The target is ribonuclease H from the Bacteroidota/Chlorobiota group.

Target sequence: MSQSPKKRIIIYTDGACKGNPGPGGYGILMLLENSTYKKAFYKGFRHTTNNRMELRAVVDALRKITKPGQDVIVVTDSRYISDAINKGWLEAWIRKGFKKVKNADLWKQLAELLRQHRVEFMWVKGHDKHPQNNYVDRLAVKAASFPPHKLHIDAEYEKLNPPPPEKT

Starting minibinder: MSKVEFYEKLFKKAEGMSPEEFEKFVQENYAEFLKLANDPELRKIFAKSKYPRLFEIMLVLVLAAEIKKPSEDNDDYTWDFYDNQ

Predicted structure:
């Protein structure tokens, strides 16, 4: 560690999905530690899952950091991500080349981004949530609720799980 | 009047407001709510006070006002932390 004092990048994420599968969205809040600068992002999708929105939020947030070797804290309440990281599932999936891994498209991207930065995950529970967590939750829910013409396509998901046909 | 009594009176005035009314109320009292949001000791007190839900919503509204407008994540936006001076 040669650059001190180095400010860490703090990322809050949340995903939401109506119906699961169904319309979904995510919220991202990016902060610089001990700074007033904040940026927030959202995206809504017409046919996806809660787990994909939780995972995509982290992937899409980390991809915004173009300079490698940053110190990053990702704050999320996602048990799906927590289990993959803390129970060694992601490491095992990497070793087998992601064969037969659900949401492999997103997990491959996350694995690559985790090699580019020093990422620490902070797992929050409902009673420990901060206003930043509640903010990104509201953003995710709002993004999932956009009218259909504003919702994006989760292409890799829909390849394998096409949306039901609209009414006749 | 103590700081705690001051903010308790503000939240009492807000009791029963619709979400839209409360958002306007927070905007009208933004300077005072911003001070509360940035005071760690008062935050601990109000997290467990008579108005914990209004307090939580107020914190989110203050944060939202500081952010102003979130961006849709299909812009070619990259966040360069060296330009955040």
């Amino acid at each position: 560690m040669s650059q001190s004092p180095k400010k860490r990048i703090i990322i809050y994420t949340d995903g939401a999905c109506k119906g699961n599968p169904g319309p979904g969205g995510y919220g991202i809040l990016m902060l610089l530690e001990n700074s007033t600068y904040k940026k927030a992002f959202y995206k809504g999708f017409r046919h996806t899952t809660n787990n994909r929105m939780e995972l995509r939020a982290v992937v899409d947030a980390l991809r915004k950091i173009t300079k490698p070797g940053q110190d990053v804290i990702v704050v999320t309440d996602s048990r799906y991500i927590s289990d993959a990281i803390n129970k060694g599932w992601l490491e095992a999936w990497i070793r087998k080349g992601f064969k037969k891994v659900k949401n492999a498209d997103l997990w491959k991207q996350l694995a690559e981004l985790l090699r580019q930065h020093r990422v620490e995950f902070m797992w929050v529970k409902g009673h420990d949530k901060h206003p930043q967590n509640n903010y990104v939750d509201r953003l995710a829910v709002k993004a999932a609720s956009f009218p259909p013409h504003k919702l994006h396509i989760d292409a890799e998901y829909e390849k394998l799980n096409p949306p039901p046909p609209e009414k006749t | 009047m103590s700081k705690v009594e001051f903010y308790e009176k503000l939240f009492k005035k807000a009791e029963g407001m619709s979400p839209e009314e409360f958002e306007k109320f927070v905007q009208e009292n933004y300077a005072e709510f911003l001070k509360l949001a940035n005071d760690p000791e008062l935050r601990k007190i109000f997290a467990k006070s008579k108005y914990p839900r209004l307090f939580e919503i107020m914190l989110v509204l203050v944060l939202a006002a500081e952010i102003k407008k979130p961006s849709e994540d299909n812009d070619d936006y990259t966040w360069d932390f060296y330009d955040n001076q």

All structures and binding outcomes here are computed, not measured.

Problem: Quick sanity check on A47K/I57D in the starting binder, our first template: predicted gain, loss, or wash?

Solution: Loss. Neither binder A47 in helix 3 nor I57 in helix 4 contacts the target steadily. The candidate cannot be placed reliably, so contacts do not explain the result, and neither change can be blamed alone.

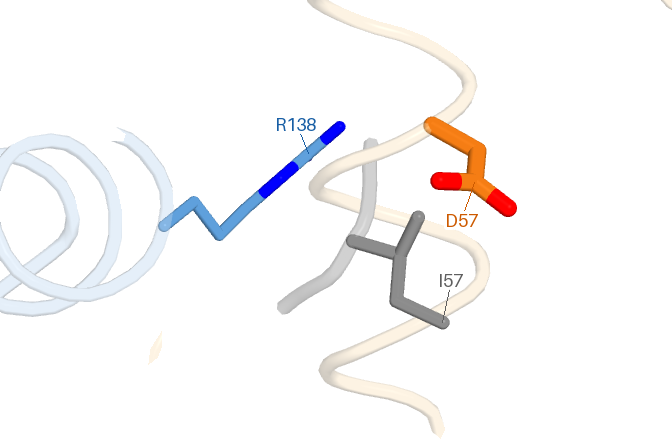
I57D is overlaid on the template's pose near target R138, with the old side chain gray, the new one orange and the target blue. These views use one predicted model apiece and draw its polar contacts as dashes; some don't hold up in repeat predictions, and the text doesn't count them.

Problem: Would I57D/K68G be a gain or a loss for predicted binding?

Solution: A gain, and this becomes the template. Binder D57 forms a salt bridge with target R138, which isoleucine cannot do. In the binder's loop, K68 has no steady contact, while G68 grazes target Y135. The charge pair and a more flexible loop may both help, but their effects are not separated. Since both candidates contain I57D, the earlier loss plausibly reflects adding A47K or lacking K68G.

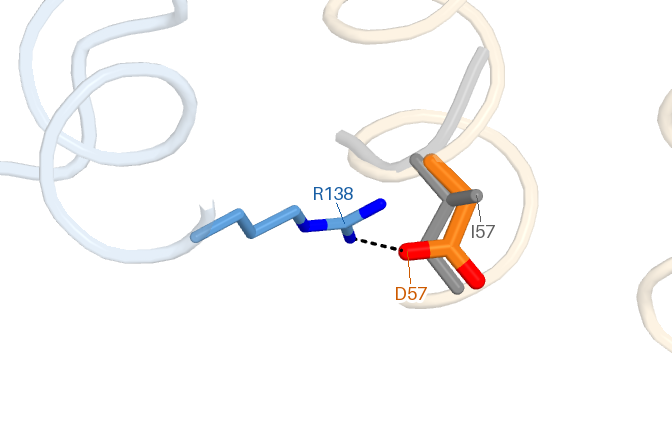
I57D is shown with target R138.

Problem: Does L59F leave predicted binding intact?

Solution: No, it impairs it severely. Binder L59, in helix 4, rests against target P131; with phenylalanine, no dependable pose emerges. A larger, rigid ring may fit poorly against that proline.

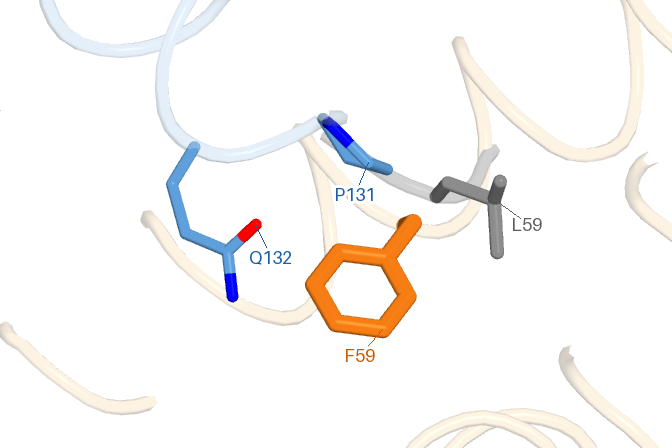
L59F is shown with target P131 and Q132.

Problem: Does L59M/E72K impair modelled binding?

Solution: Yes, greatly. In the template, binder L59 meets target P131, while loop residue E72 lies against target Y42 and pairs with K150. The candidate's placement is uncertain. Lysine could repel target K150, but methionine may share the blame.

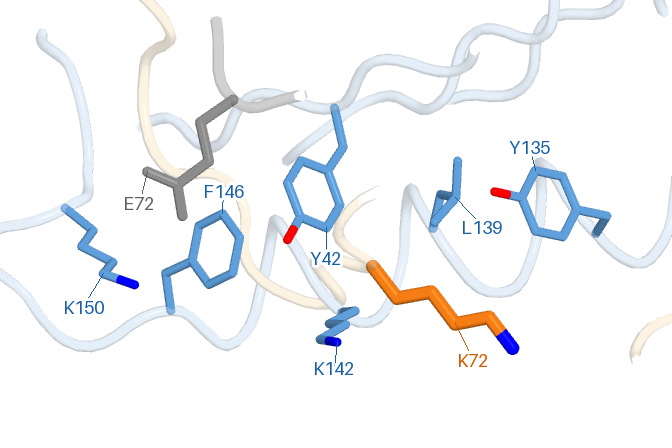
E72K is overlaid on the template's pose near target Y42, K142 and K150.

Problem: Would the E72S candidate be expected to outcompete the template?

Solution: No, plausibly it would lose by a wide margin, and it has no reliable pose. Serine is short and neutral, so it probably cannot replace glutamate against target Y42 and K150. Position 72 is sensitive even without charge reversal.

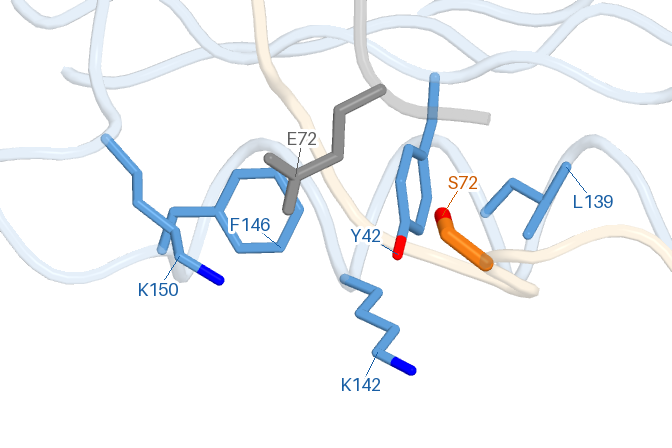
E72S is overlaid on the template's pose near target Y42, L139 and K150.

Problem: Quick sanity check on E72G: predicted gain, loss, or wash?

Solution: Loss, and a large one. Glycine removes the side chain that meets target Y42 and K150, and the pose is again unresolved. Together with serine, it suggests that glutamate's reach, charge or both matter here.

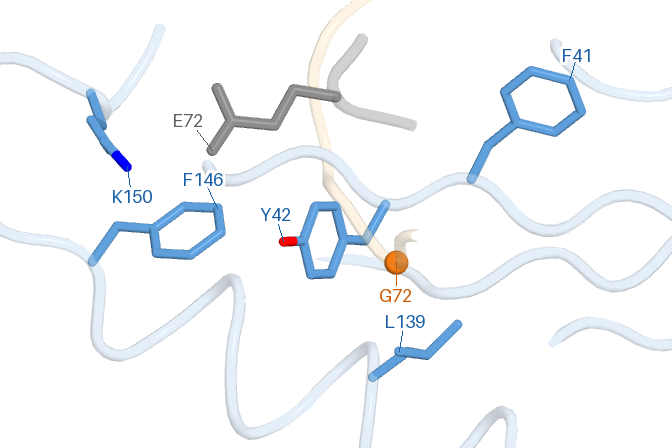
E72G is overlaid on the template's pose near target F41, Y42 and K150.

Problem: Would S71M be a gain or a loss for computed binding?

Solution: A loss. Binder loop residue S71 touches target F41 and makes backbone hydrogen bonds with A40 and Y42, along a strand. M71 instead bonds to the backbone of target K38 and A40 and leans on K39. As the pose shifts, helix 4 gains salt bridges to target R138 and K142, but binder L59 and L63 leave target P131. The new charge pairs apparently do not repay the slip.

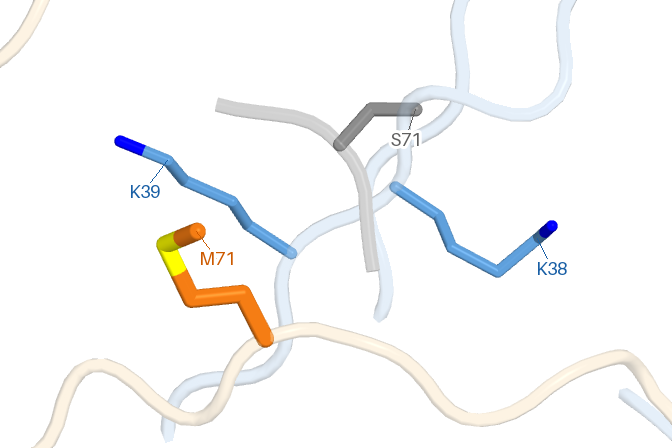
S71M is shown near target K38 and K39, with the template overlaid on the new pose.

Problem: Does S71V leave predicted binding intact?

Solution: No, it impairs it. The backbone bonds again slide from target A40 and Y42 to K38 and A40, with the same rearrangement of helix 4. Two differently shaped hydrophobic side chains give one result, suggesting that nonpolar character here favors a poorer alignment along the strand.

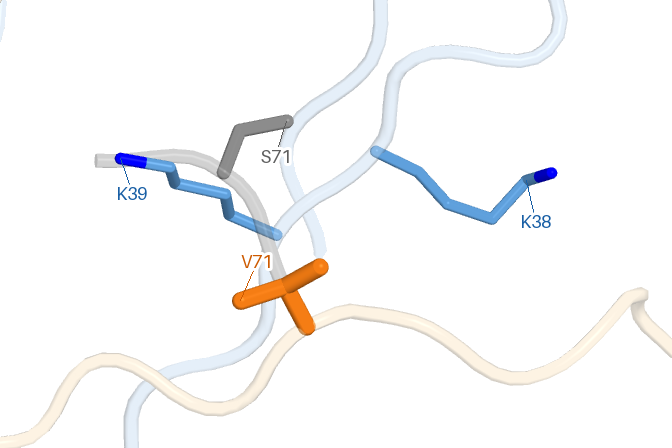
S71V is shown near target K38 and K39, with the template overlaid on the new pose.

Problem: Does V60W/S71F impair modelled binding?

Solution: Yes, severely. Binder V60, in helix 4, nestles against target Y135 and R138, while S71 holds the strand. The candidate has no trustworthy pose. Tryptophan may crowd the helix contact and phenylalanine may upset the strand pairing, but neither is tested alone.

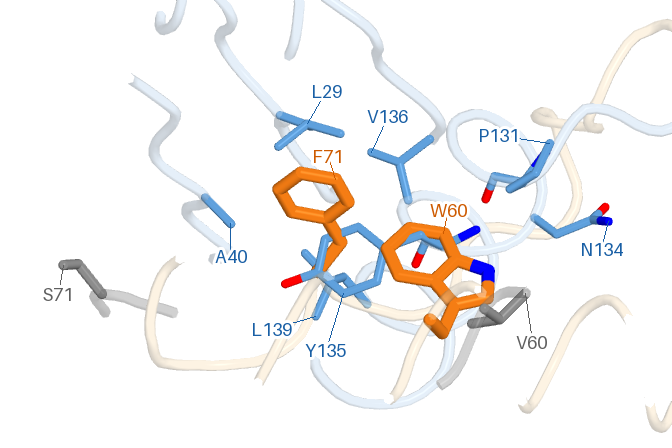
V60W/S71F is overlaid on the template's pose near target A40, P131 and Y135.

Problem: Would the L34K candidate be expected to outcompete the template?

Solution: Yes, plausibly it would, and it becomes the template. Binder position 34, in helix 2, makes no steady target contact with either side chain. Elsewhere, binder F81 and Q85 pick up target L31 and L32, respectively. Any benefit seems indirect, and the contacts do not show how it arises.

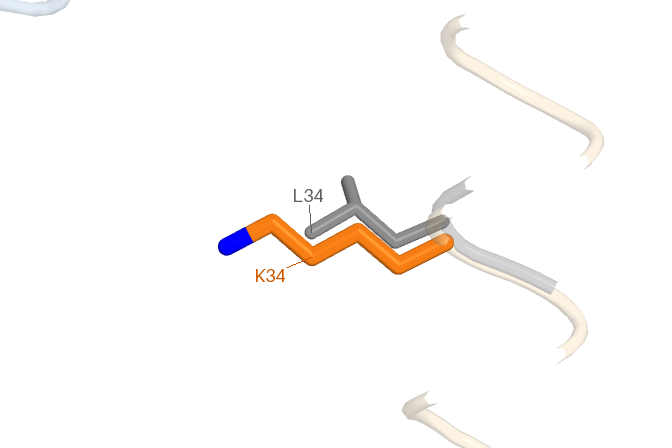
L34K is shown with no target residue close enough to draw.

Problem: Quick sanity check on P70E/D80Y: predicted gain, loss, or wash?

Solution: A large loss. Binder loop residue P70 sits against target A40, Y42 and L139, whereas E70 only brushes T36 and Y37. Further along the loop, D80 skims target K64 and T66, while Y80 meets K7, I9 and L32 and hydrogen-bonds to T66. The pose shifts, and binder S71 loses its backbone bonds to target A40 and Y42. Losing that anchor probably outweighs tyrosine's new contacts, though either change could drive the shift.

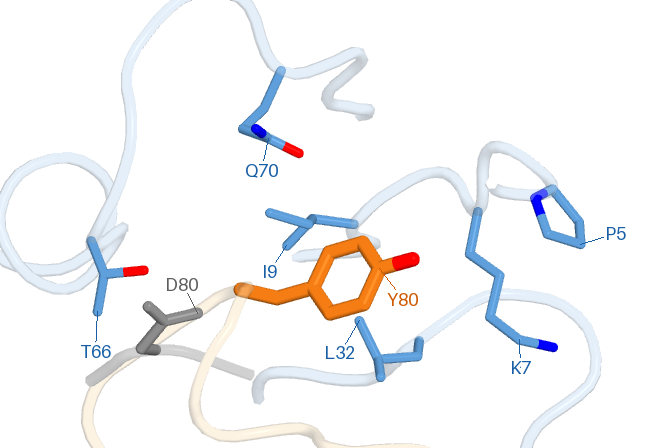
D80Y is shown with target K7, I9, L32 and T66.

Problem: Would A64E be a gain or a loss for predicted binding?

Solution: A loss. Binder A64, in helix 4, lies against target Y135. Glutamate keeps that contact and adds a salt bridge to target R138, while binder F81 and Q85 release target L31 and L32. The contacts give no clear explanation. Perhaps shielding a charge from water beside the ring costs more than the bridge returns.

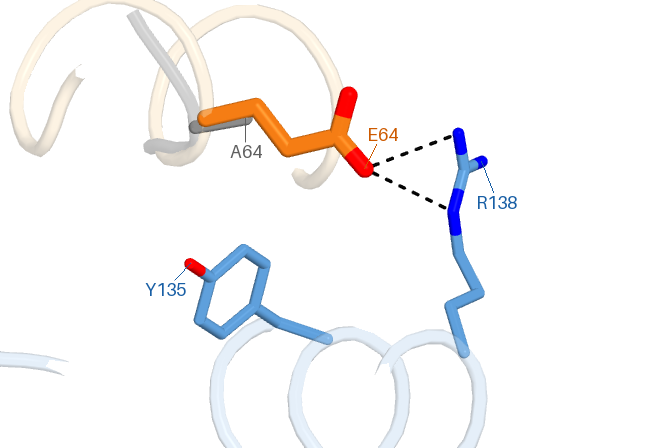
A64E is shown with target Y135 and R138.

Problem: Does S71E leave modelled binding intact?

Solution: Yes, and it improves it, giving a new template. Like serine, binder E71 touches target F41 and bonds to the backbone of A40 and Y42. It also lies along target K39 and forms a salt bridge with it. Unlike methionine or valine, glutamate offers a complementary charge, which plausibly secures the original alignment. Binder E72 trades its bridge to target K150 for a hydrogen bond to H152, so that particular bridge appears dispensable. So do the contacts of binder F81 and Q85 with target L31 and L32, which also disappear.

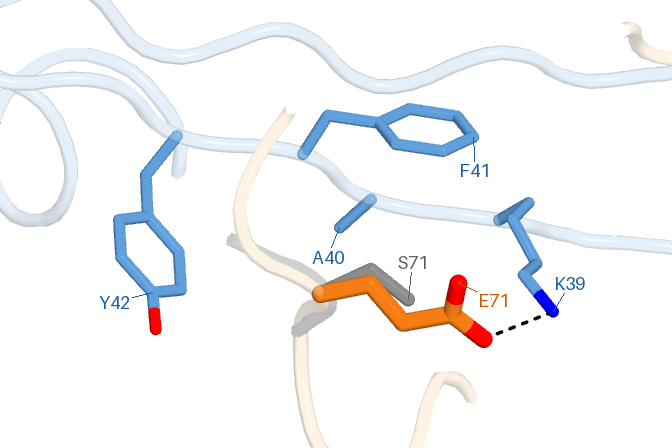
S71E is shown with target K39, A40, F41 and Y42.

Problem: Would the D57E/I67V candidate be expected to outcompete the template?

Solution: Plausibly not; they look evenly matched, and the template stays. Both changes lie in helix 4. Binder E57 preserves the bridge to target R138. V67 keeps target K38 and Y135 but exchanges L29 for A40, while binder L63 picks up target L29. Conserving charge and hydrophobic character seems sufficient.

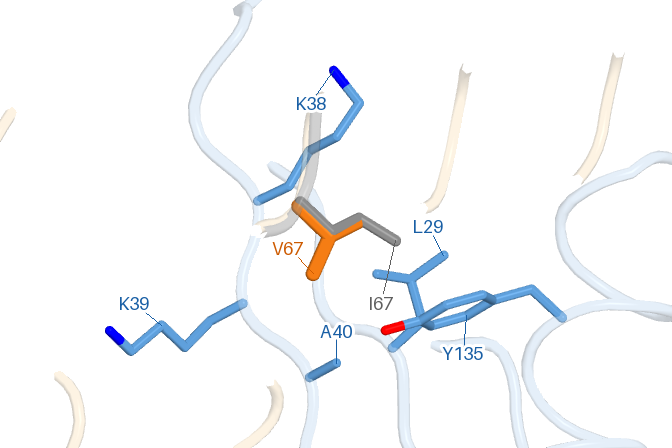
I67V is shown with target L29, K38, A40 and Y135.

Problem: Quick sanity check on A64F/D73Y: predicted gain, loss, or wash?

Solution: A heavy loss, with no reliable pose. Binder loop residue D73 hydrogen-bonds to target Y26, pairs with the backbone of Y42 and forms a salt bridge with K64, despite the nearby negative charge of target D60. Tyrosine cannot supply that bridge, and phenylalanine in place of binder A64 may crowd target Y135. Either change could be responsible.

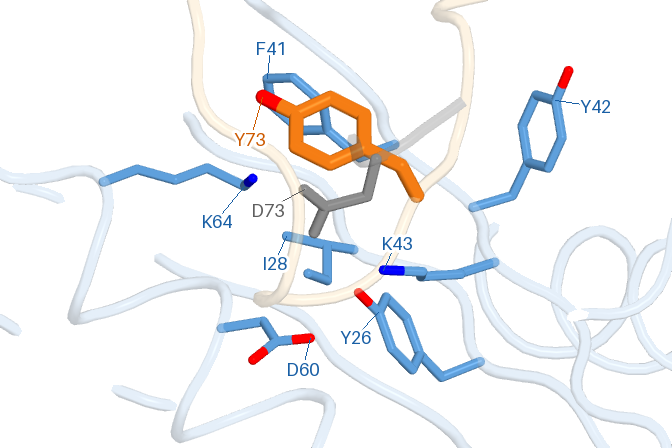
D73Y is overlaid on the template's pose near target Y26, Y42, D60 and K64.

Problem: Would D83E be a gain or a loss for computed binding?

Solution: Neither one, so the template stays. This position in the binder's tail has no steady target contact before or after, and a longer side chain of the same charge presumably alters little.

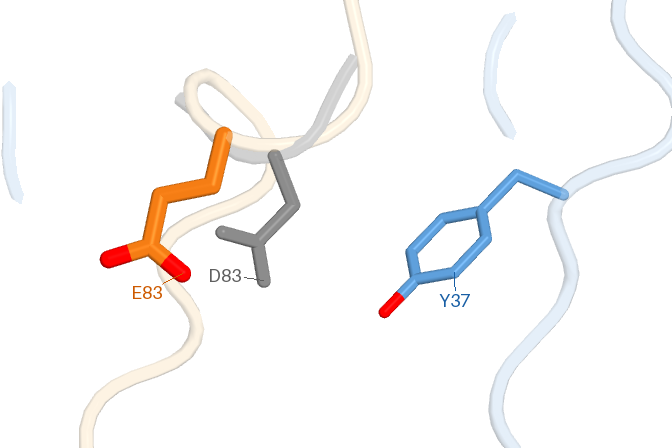
D83E is shown with target Y37.

Problem: Does Y82G leave predicted binding intact?

Solution: Yes, essentially untouched, and the change is not kept. Binder Y82, in the tail, rests on target K67, whereas glycine has no lasting contact. That interaction apparently contributes little, despite the size of the ring.

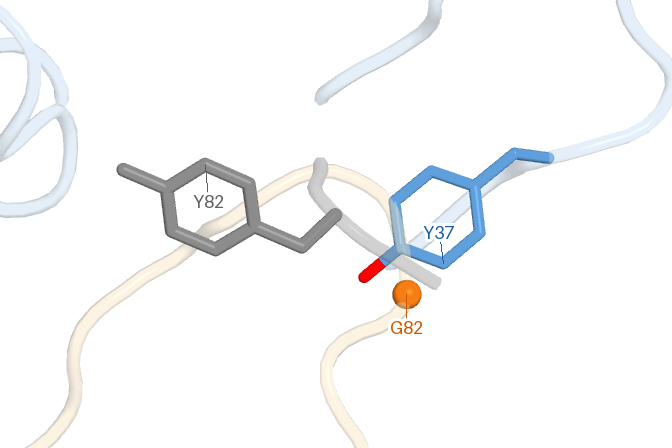
Y82G is shown near target Y37, with the template overlaid on the new pose.

Problem: Does D80W/N84I impair modelled binding?

Solution: No; it stays about the same, and the template stands. In the binder's tail, D80 only grazes target Y37, while W80 settles against M30 and Y37. Binder I84 keeps asparagine's contact with target Y37 and adds L32. However, binder W79 loses target Y37, so the added hydrophobic bulk may mostly redistribute the packing.

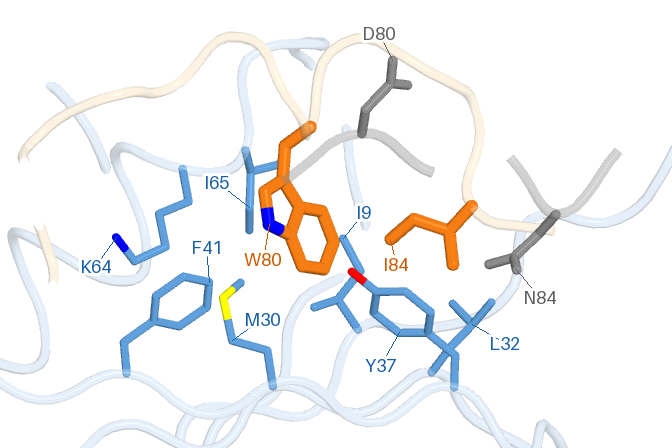
D80W/N84I is shown with target M30, L32 and Y37.

The best design overall carries L34K/I57D/K68G/S71E. It is predicted to bind far better than the starting minibinder, and its interface is modelled with confidence.

Final sequence: MSKVEFYEKLFKKAEGMSPEEFEKFVQENYAEFKKLANDPELRKIFAKSKYPRLFEDMLVLVLAAEIGKPEEDNDDYTWDFYDNQ

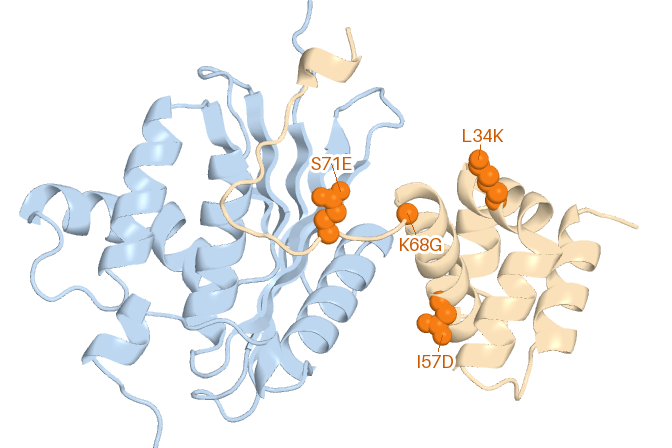
The final complex is shown with the target pale blue, the binder pale orange and the side chains that differ from the start as orange spheres.

The predictions favor a binder that lays a helix against target P131, Y135 and R138 and pairs a loop with the target strand from K39 to K43. On the binder's helix, they favor leucine at 59, compact nonpolar residues at 60 and 64, and an acid at 57 facing target R138. Aliphatic residues at 63 and 67 complete the packing, and binder E66 pairs with target K38, although 63 and 66 are never varied.

In the binder's loop, they favor proline at 70 followed by three acids: E71 for target K39, E72 for target Y42 and H152, and D73 for target Y26 and K64. Support for binder positions 57, 60, 67, 70 and 73, and for glycine at 68, comes only from paired changes. Lysine at 34 helps without a steady target contact. The tail keeps binder W79 against target M30 and F41, and tolerates several changes from 80 to 84 without predicted benefit.

The predictions argue against an aromatic ring at binder position 59, glutamate at 64, hydrophobic residues at 71 and stripping the glutamate from 72. They also disfavor changes that pull the loop out of its backbone pairing with target A40 and Y42, even when new contacts appear elsewhere.